# Changing a minibinder against a Ni,Fe-hydrogenase maturation factor

The target was a Ni,Fe-hydrogenase maturation factor from Oscillatoriales.

Target sequence: MTEMSWLLIGYGSLLRGDDGVGQRIAAAVADWQLPGVRSLPRHQLTPELAESLAYVDLALFVDASLQGTEVRIEPLSADSGPTVMGHYLTPSSLLGMTQWLYERCPQAWLISIPGQDFGLGDTLSESVEEAMTQVLHRLRDWFMAANRPVLDVRSESLLLSSDLNPPDSVE

Starting minibinder: GVKVQRKGYDVVVVVPDVKPEEIDEVIEAVKEALKDYEIVEISHILTESGTLWIFVQIRPKGEEQ

Nothing here was measured in a laboratory: all structures and effects on binding were computational predictions.

## Round 1: S43F and V56I

With S43F and V56I, predicted affinity fell. The changes put larger hydrophobic side chains on the binder's third and fourth strands. Neither the starting design nor the variant could be placed reliably on the target, so no contact explained the drop. The starting sequence remained the working design.

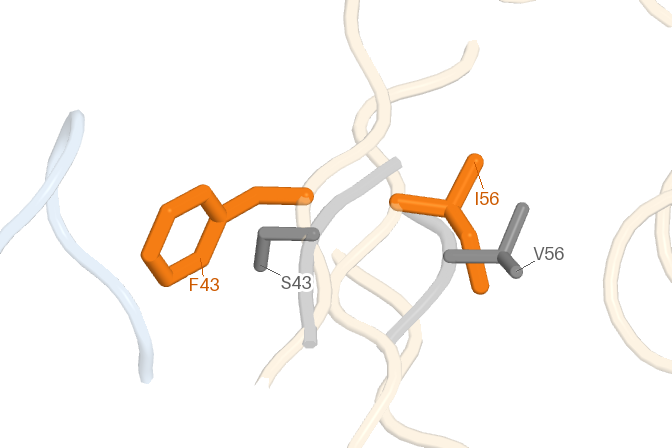
S43F and V56I, with the old binder laid onto the new pose and no target residue near enough to draw; close-ups show old side chains in gray, new ones in orange and target residues in blue. The close-ups each come from a single predicted structure, whose polar contacts are dashed; the description keeps to bonds found in a majority of the models.

## Round 2: R6N and Q57A

R6N and Q57A left computed binding about level. The pair removed a positive charge from the binder's first strand and trimmed an amide to a methyl group on the fourth. The binder's position stayed uncertain, and neither change was kept.

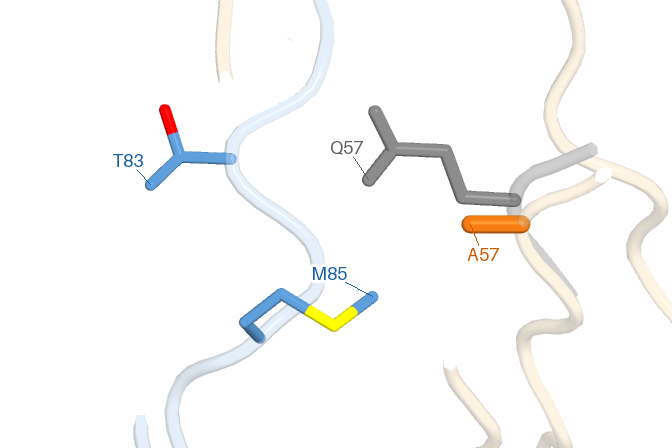
Q57A, with target residues Thr83 and Met85.

## Round 3: S43H, H44Y and F55Y

Combining S43H, H44Y and F55Y made little difference to predicted affinity. Each offered a ring capable of hydrogen bonding, on the binder's third or fourth strand, but no dependable binding mode emerged. The working design stayed as it was.

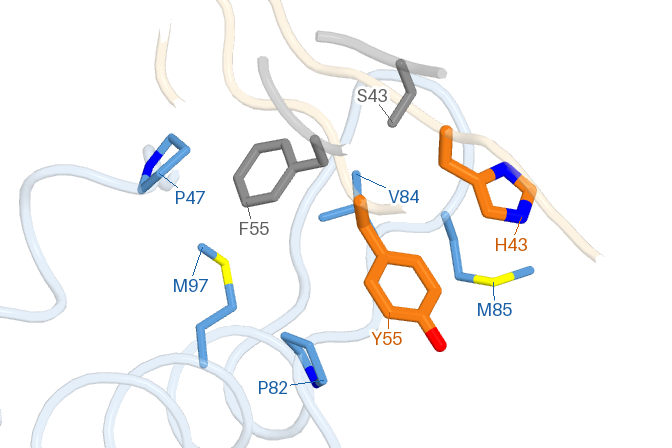
F55Y and S43H, with target residues Pro47, Pro82, Val84, Met85 and Met97.

## Round 4: H44Q, T47H and V56F

H44Q, T47H and V56F were together predicted to destabilize the complex, and were discarded. Binder Val56, on the fourth strand, had now been enlarged in two unfavorable combinations. That hinted at limited room there, although accompanying changes and an unresolved pose left the cause open.

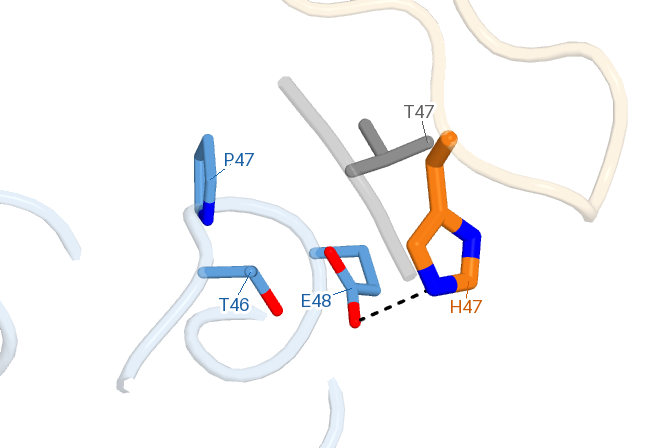
T47H, with target residues Thr46, Pro47 and Glu48.

## Round 5: F55S and Q57Y

Computed binding went down with F55S and Q57Y. The binder's fourth strand lost an aromatic ring at one position and gained one two residues along. Without a trustworthy model of the complex, neither change could be blamed, and both were dropped.

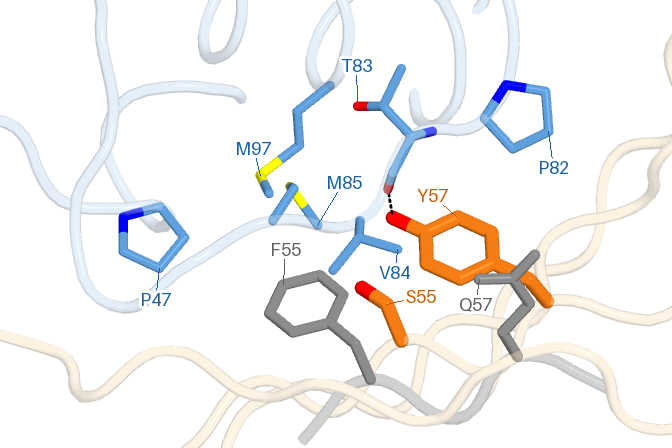
Q57Y and F55S, with target residues including Thr83, Val84, Met85 and Met97.

## Round 6: E48S and F55I

After E48S and F55I, predicted affinity was much the same. A binder loop lost a negative charge, and the ring at position 55 became a branched aliphatic group. The placement was still ambiguous, and the pair was not adopted.

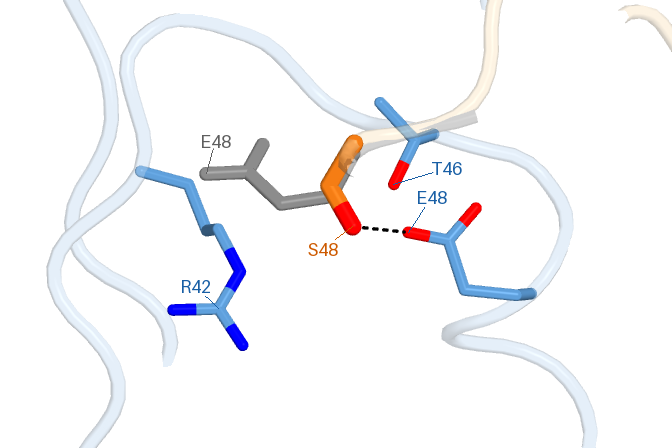
E48S, with target residues Arg42, Thr46 and Glu48.

## Round 7: F55L

F55L alone had no clear effect on computed binding. Leucine kept this binder position hydrophobic, but in a design with no settled pose, a neutral result said little about what the target preferred. Phe55 was retained.

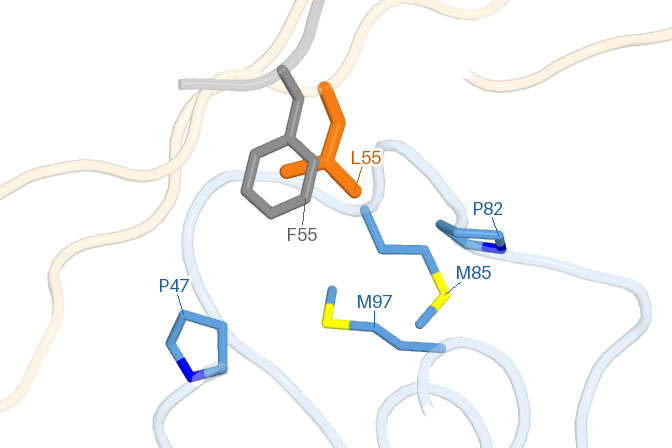
F55L, with target residues Pro47, Pro82, Met85 and Met97.

## Round 8: H44N, T47R and W53Y

When H44N, T47R and W53Y were introduced, predicted affinity decreased. They added a positive charge to the binder's third strand and shrank a large aromatic side chain on the fourth. No reliable contacts were available to interpret, and the starting sequence was carried on.

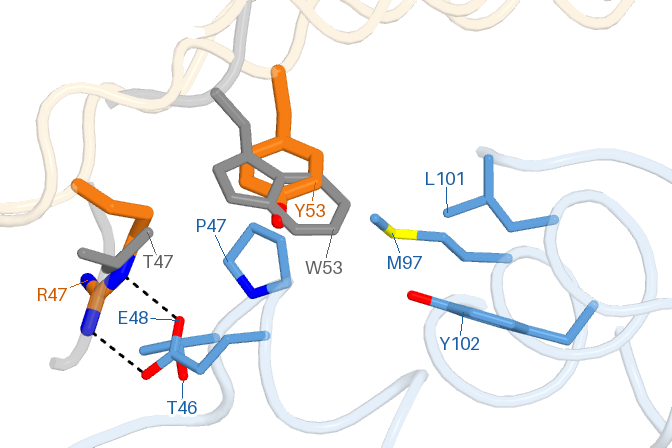
W53Y and T47R, with target residues including Pro47, Glu48, Met97 and Leu101.

## Round 9: L46E and Q57R

L46E and Q57R were predicted to boost binding, and both entered the working design. For the first time, the binder took up a well-defined position. Its Glu46, on the third strand, made no lasting contact, while Arg57, on the fourth, only grazed target Ser80 and Thr83.

Such sparse contacts did not explain the gain. Replacing a hydrophobic leucine with a charged residue may have discouraged competing orientations, but the two changes were not tested separately.

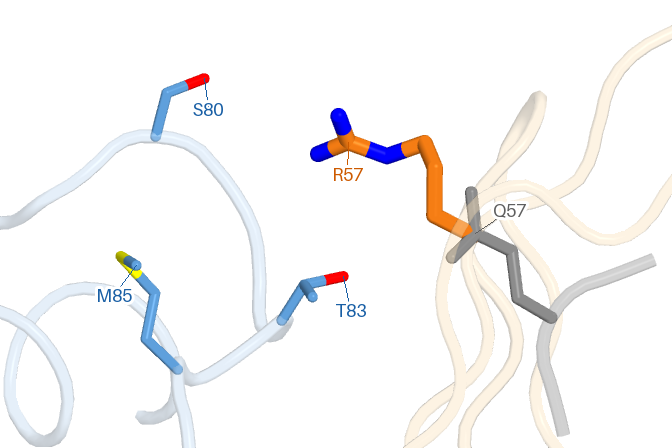
Q57R, with target residues Ser80, Thr83 and Met85.

## Round 10: H44Y

With H44Y, predicted affinity held roughly steady. Binder His44 had formed a backbone hydrogen bond to target His87. Tyrosine preserved it, as a main-chain interaction would allow, and also rested against His87. The extra packing brought no evident benefit, so His44 stayed.

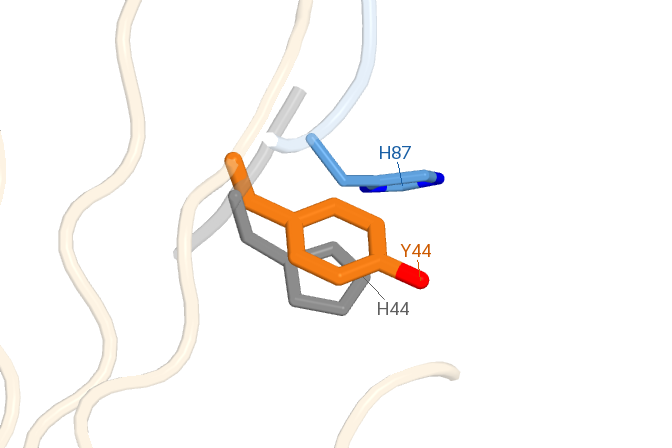
H44Y, with target residue His87.

## Round 11: Q5K, K7L and I45Q

Q5K, K7L and I45Q sent computed binding sharply down. On the working design's first strand, Gln5 and Lys7 had both lain against target Trp100. Lys7 had also hydrogen-bonded to that residue's backbone and formed a salt bridge with target Glu103. On the third strand, Ile45 had nestled against target Pro47, His87, Tyr88 and Leu89.

The variant had no convincing pose and was rejected. Giving up the lysine's polar bonds and the isoleucine's hydrophobic surface at once may have left too little to hold it in place.

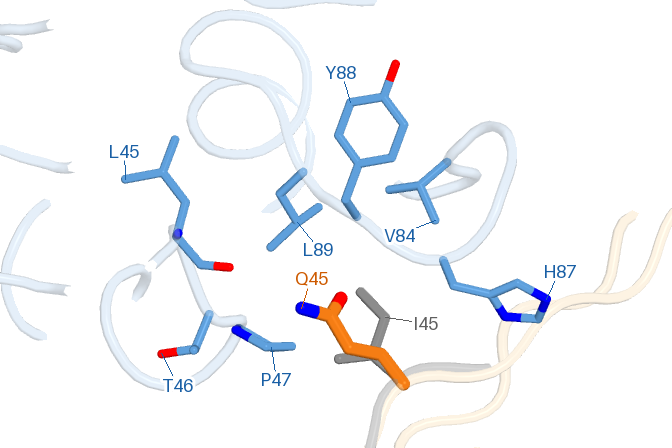
I45Q, with the variant laid onto the earlier design's pose and target residues including Pro47, His87, Tyr88 and Leu89.

## Round 12: K3M, Q5K and I45Q

Predicted affinity rose with K3M, Q5K and I45Q, and all three were carried forward. Binder Lys3, on the first strand, had lacked a consistent partner, whereas Met3 laid its flexible, nonpolar side chain on target Leu101. Lys5 kept the glutamine's contact with target Trp100, packed against Leu101, hydrogen-bonded to the Leu101 backbone and paired with Glu103. Binder Gln45 still touched target Pro47 and exchanged the isoleucine's other contacts for a hydrogen bond to the Gly86 backbone.

The pose also shifted. Binder Glu48 met target Arg42 and made a backbone hydrogen bond to target Glu48, against which binder Trp53 now packed. Binder Lys7 lost its hydrogen bond to Trp100 and its salt bridge, and binder Asp10 left target Pro82. In effect, Lys5 had taken over as the partner of Glu103, though this round alone could not apportion the gain.

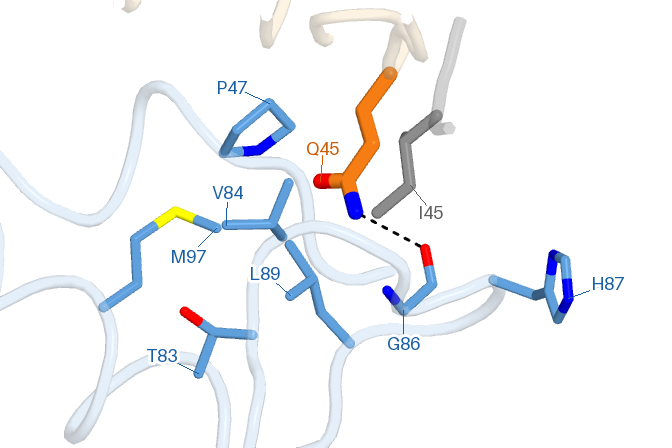
I45Q, with target residues including Pro47, Gly86, His87 and Leu89.

## Round 13: R6V

R6V was predicted to diminish binding. Binder Arg6 had made a backbone hydrogen bond to target Trp100, while valine had no persistent contact. Although the bond involved the main chain, the branched side chain may have altered how the first strand sat against the target. Arg6 was kept.

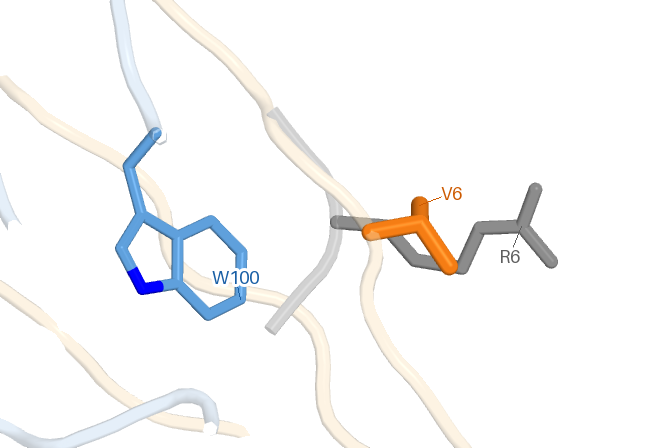
R6V, with target residue Trp100.

## Round 14: R6L, E41A and F55L

R6L, E41A and F55L caused a large fall in predicted affinity. In the working design, Arg6 had bonded to target Trp100, third-strand Glu41 had brushed Met85, and Phe55 had packed on Met97. The variant could no longer be positioned with confidence and was set aside.

F55L had been neutral in round 7, but that design had no defined interface to lose. Here it could have contributed, as could the replacement of Arg6 or Glu41.

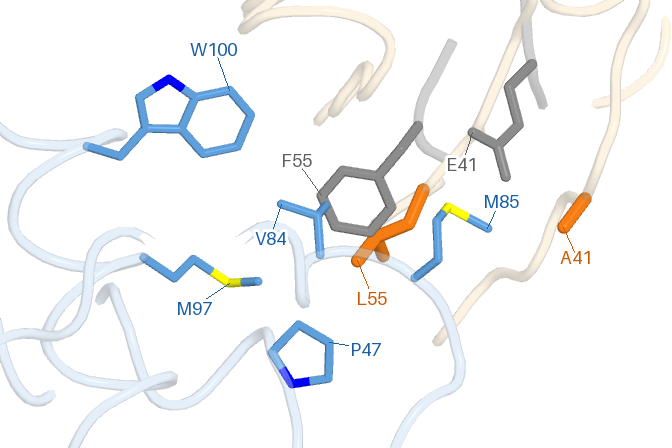
F55L and E41A, with target residues including Val84, Met85, Met97 and Trp100.

## Round 15: V12A

V12A was predicted to destabilize the complex severely. Binder Val12, on the second strand, had pressed against target Trp100, and with alanine the binding mode became uncertain. Removing two methyl groups probably left a gap beside the indole ring or loosened the binder's own packing. The working design kept valine.

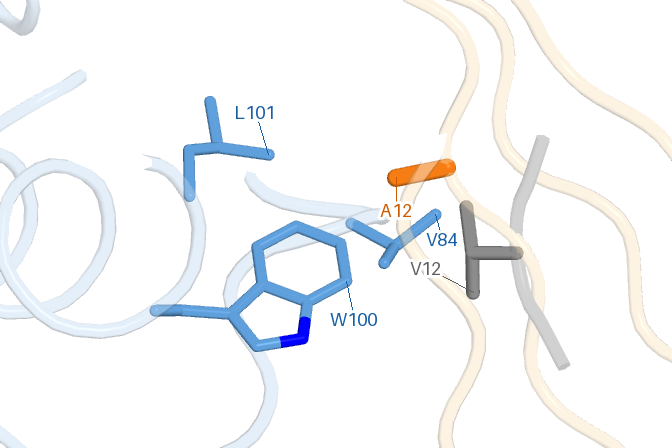
V12A, with the variant laid onto the earlier design's pose and target residues Val84, Trp100 and Leu101.

## Round 16: E48K

Computed binding went down on making E48K. Like the glutamate in this binder loop, lysine packed against target Arg42 and made a backbone hydrogen bond to target Glu48. However, it brought a positive charge close to that of Arg42. Repulsion was the likely cost, and the change was not kept.

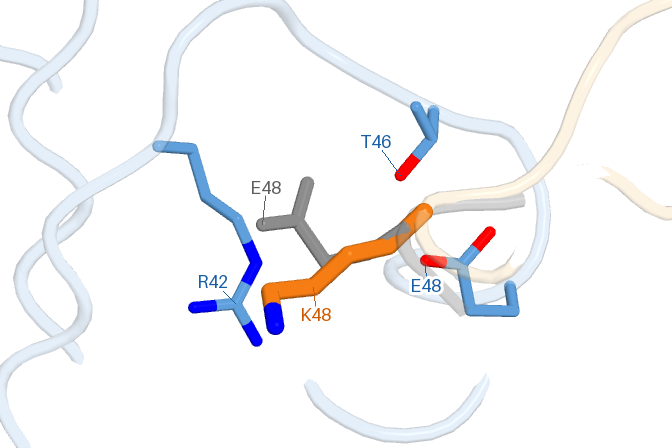
E48K, with target residues Arg42, Thr46 and Glu48.

## Round 17: K7L

With K7L, predicted affinity increased greatly, and leucine joined the working design. Binder Lys7 had packed on target Pro82 and Trp100 and hydrogen-bonded to the Gly81 backbone. Leu7 gave up that bond but kept both packing partners, and binder Phe55 gained contact with Trp100. A nonpolar side chain plausibly suited the space by these two rings better than a charge that no longer had a salt bridge.

The same change had been part of the steep drop in round 11. That variant differed from this one only in having Lys3 instead of Met3, which suggested that methionine's contact with target Leu101 helped secure the arrangement in which leucine was useful.

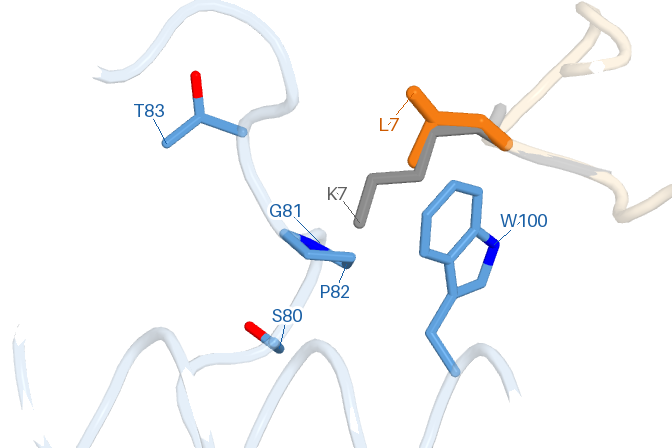
K7L, with target residues including Gly81, Pro82 and Trp100.

## Round 18: S43Y and T47H

Under S43Y and T47H, predicted affinity fell steeply. On the binder's third strand, Ser43 had only skimmed target Val84, and Thr47 had sat against target Glu48. With rings at both positions, no clear pose remained. Crowding was a possible cause, but neither change was isolated, and both were rejected.

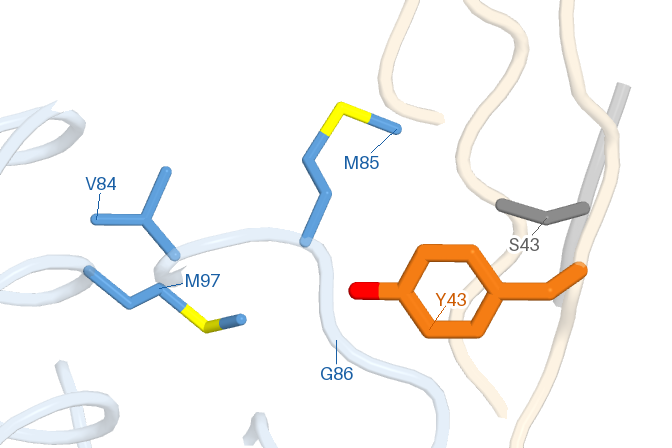
S43Y, with target residues Val84, Met85, Gly86 and Met97.

## What the predictions favored

The best design came from round 17 and carried K3M, Q5K, K7L, I45Q, L46E and Q57R. It had a confidently modelled interface and far higher predicted affinity than the start.

Final sequence: GVMVKRLGYDVVVVVPDVKPEEIDEVIEAVKEALKDYEIVEISHQETESGTLWIFVRIRPKGEEQ

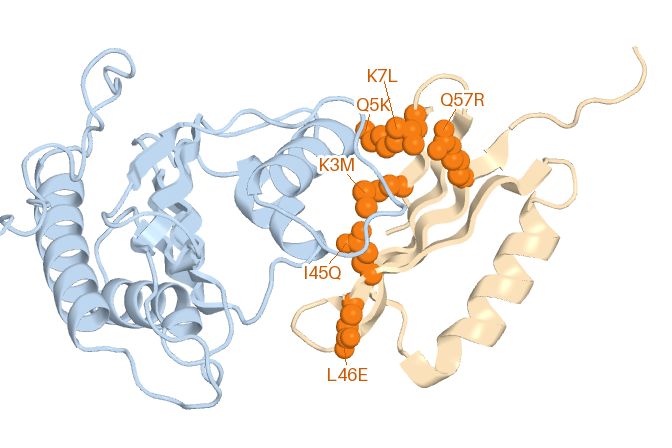
The whole final complex, with the target in pale blue, the binder in pale orange and side chains that differ from the start as orange spheres.

The predictions favored hydrophobic cover for the target's helical Met97, Trp100 and Leu101. Binder Leu7, Val12 and Phe55 gathered around Trp100, with Leu7 also reaching Pro82 and Phe55 reaching Val84 and Met97. Binder Met3 and Trp53 covered Leu101. Lysine suited binder position 5, lying along Trp100 and Leu101 while pairing with Glu103, and Arg6 supplied a backbone hydrogen bond to Trp100.

Beside this patch, binder Gln45 and Trp53 packed on target Pro47, Thr47 and Trp53 on target Glu48, and Glu41 on target Met85. Near target Arg42, binder position 48 was better acidic than basic.

The predictions argued against shrinking binder Val12, putting valine at 6, placing a positive charge at 48, or adding rings at 43 and 47 together. They preferred leucine to lysine at 7, but that benefit appeared only with Met3 in place.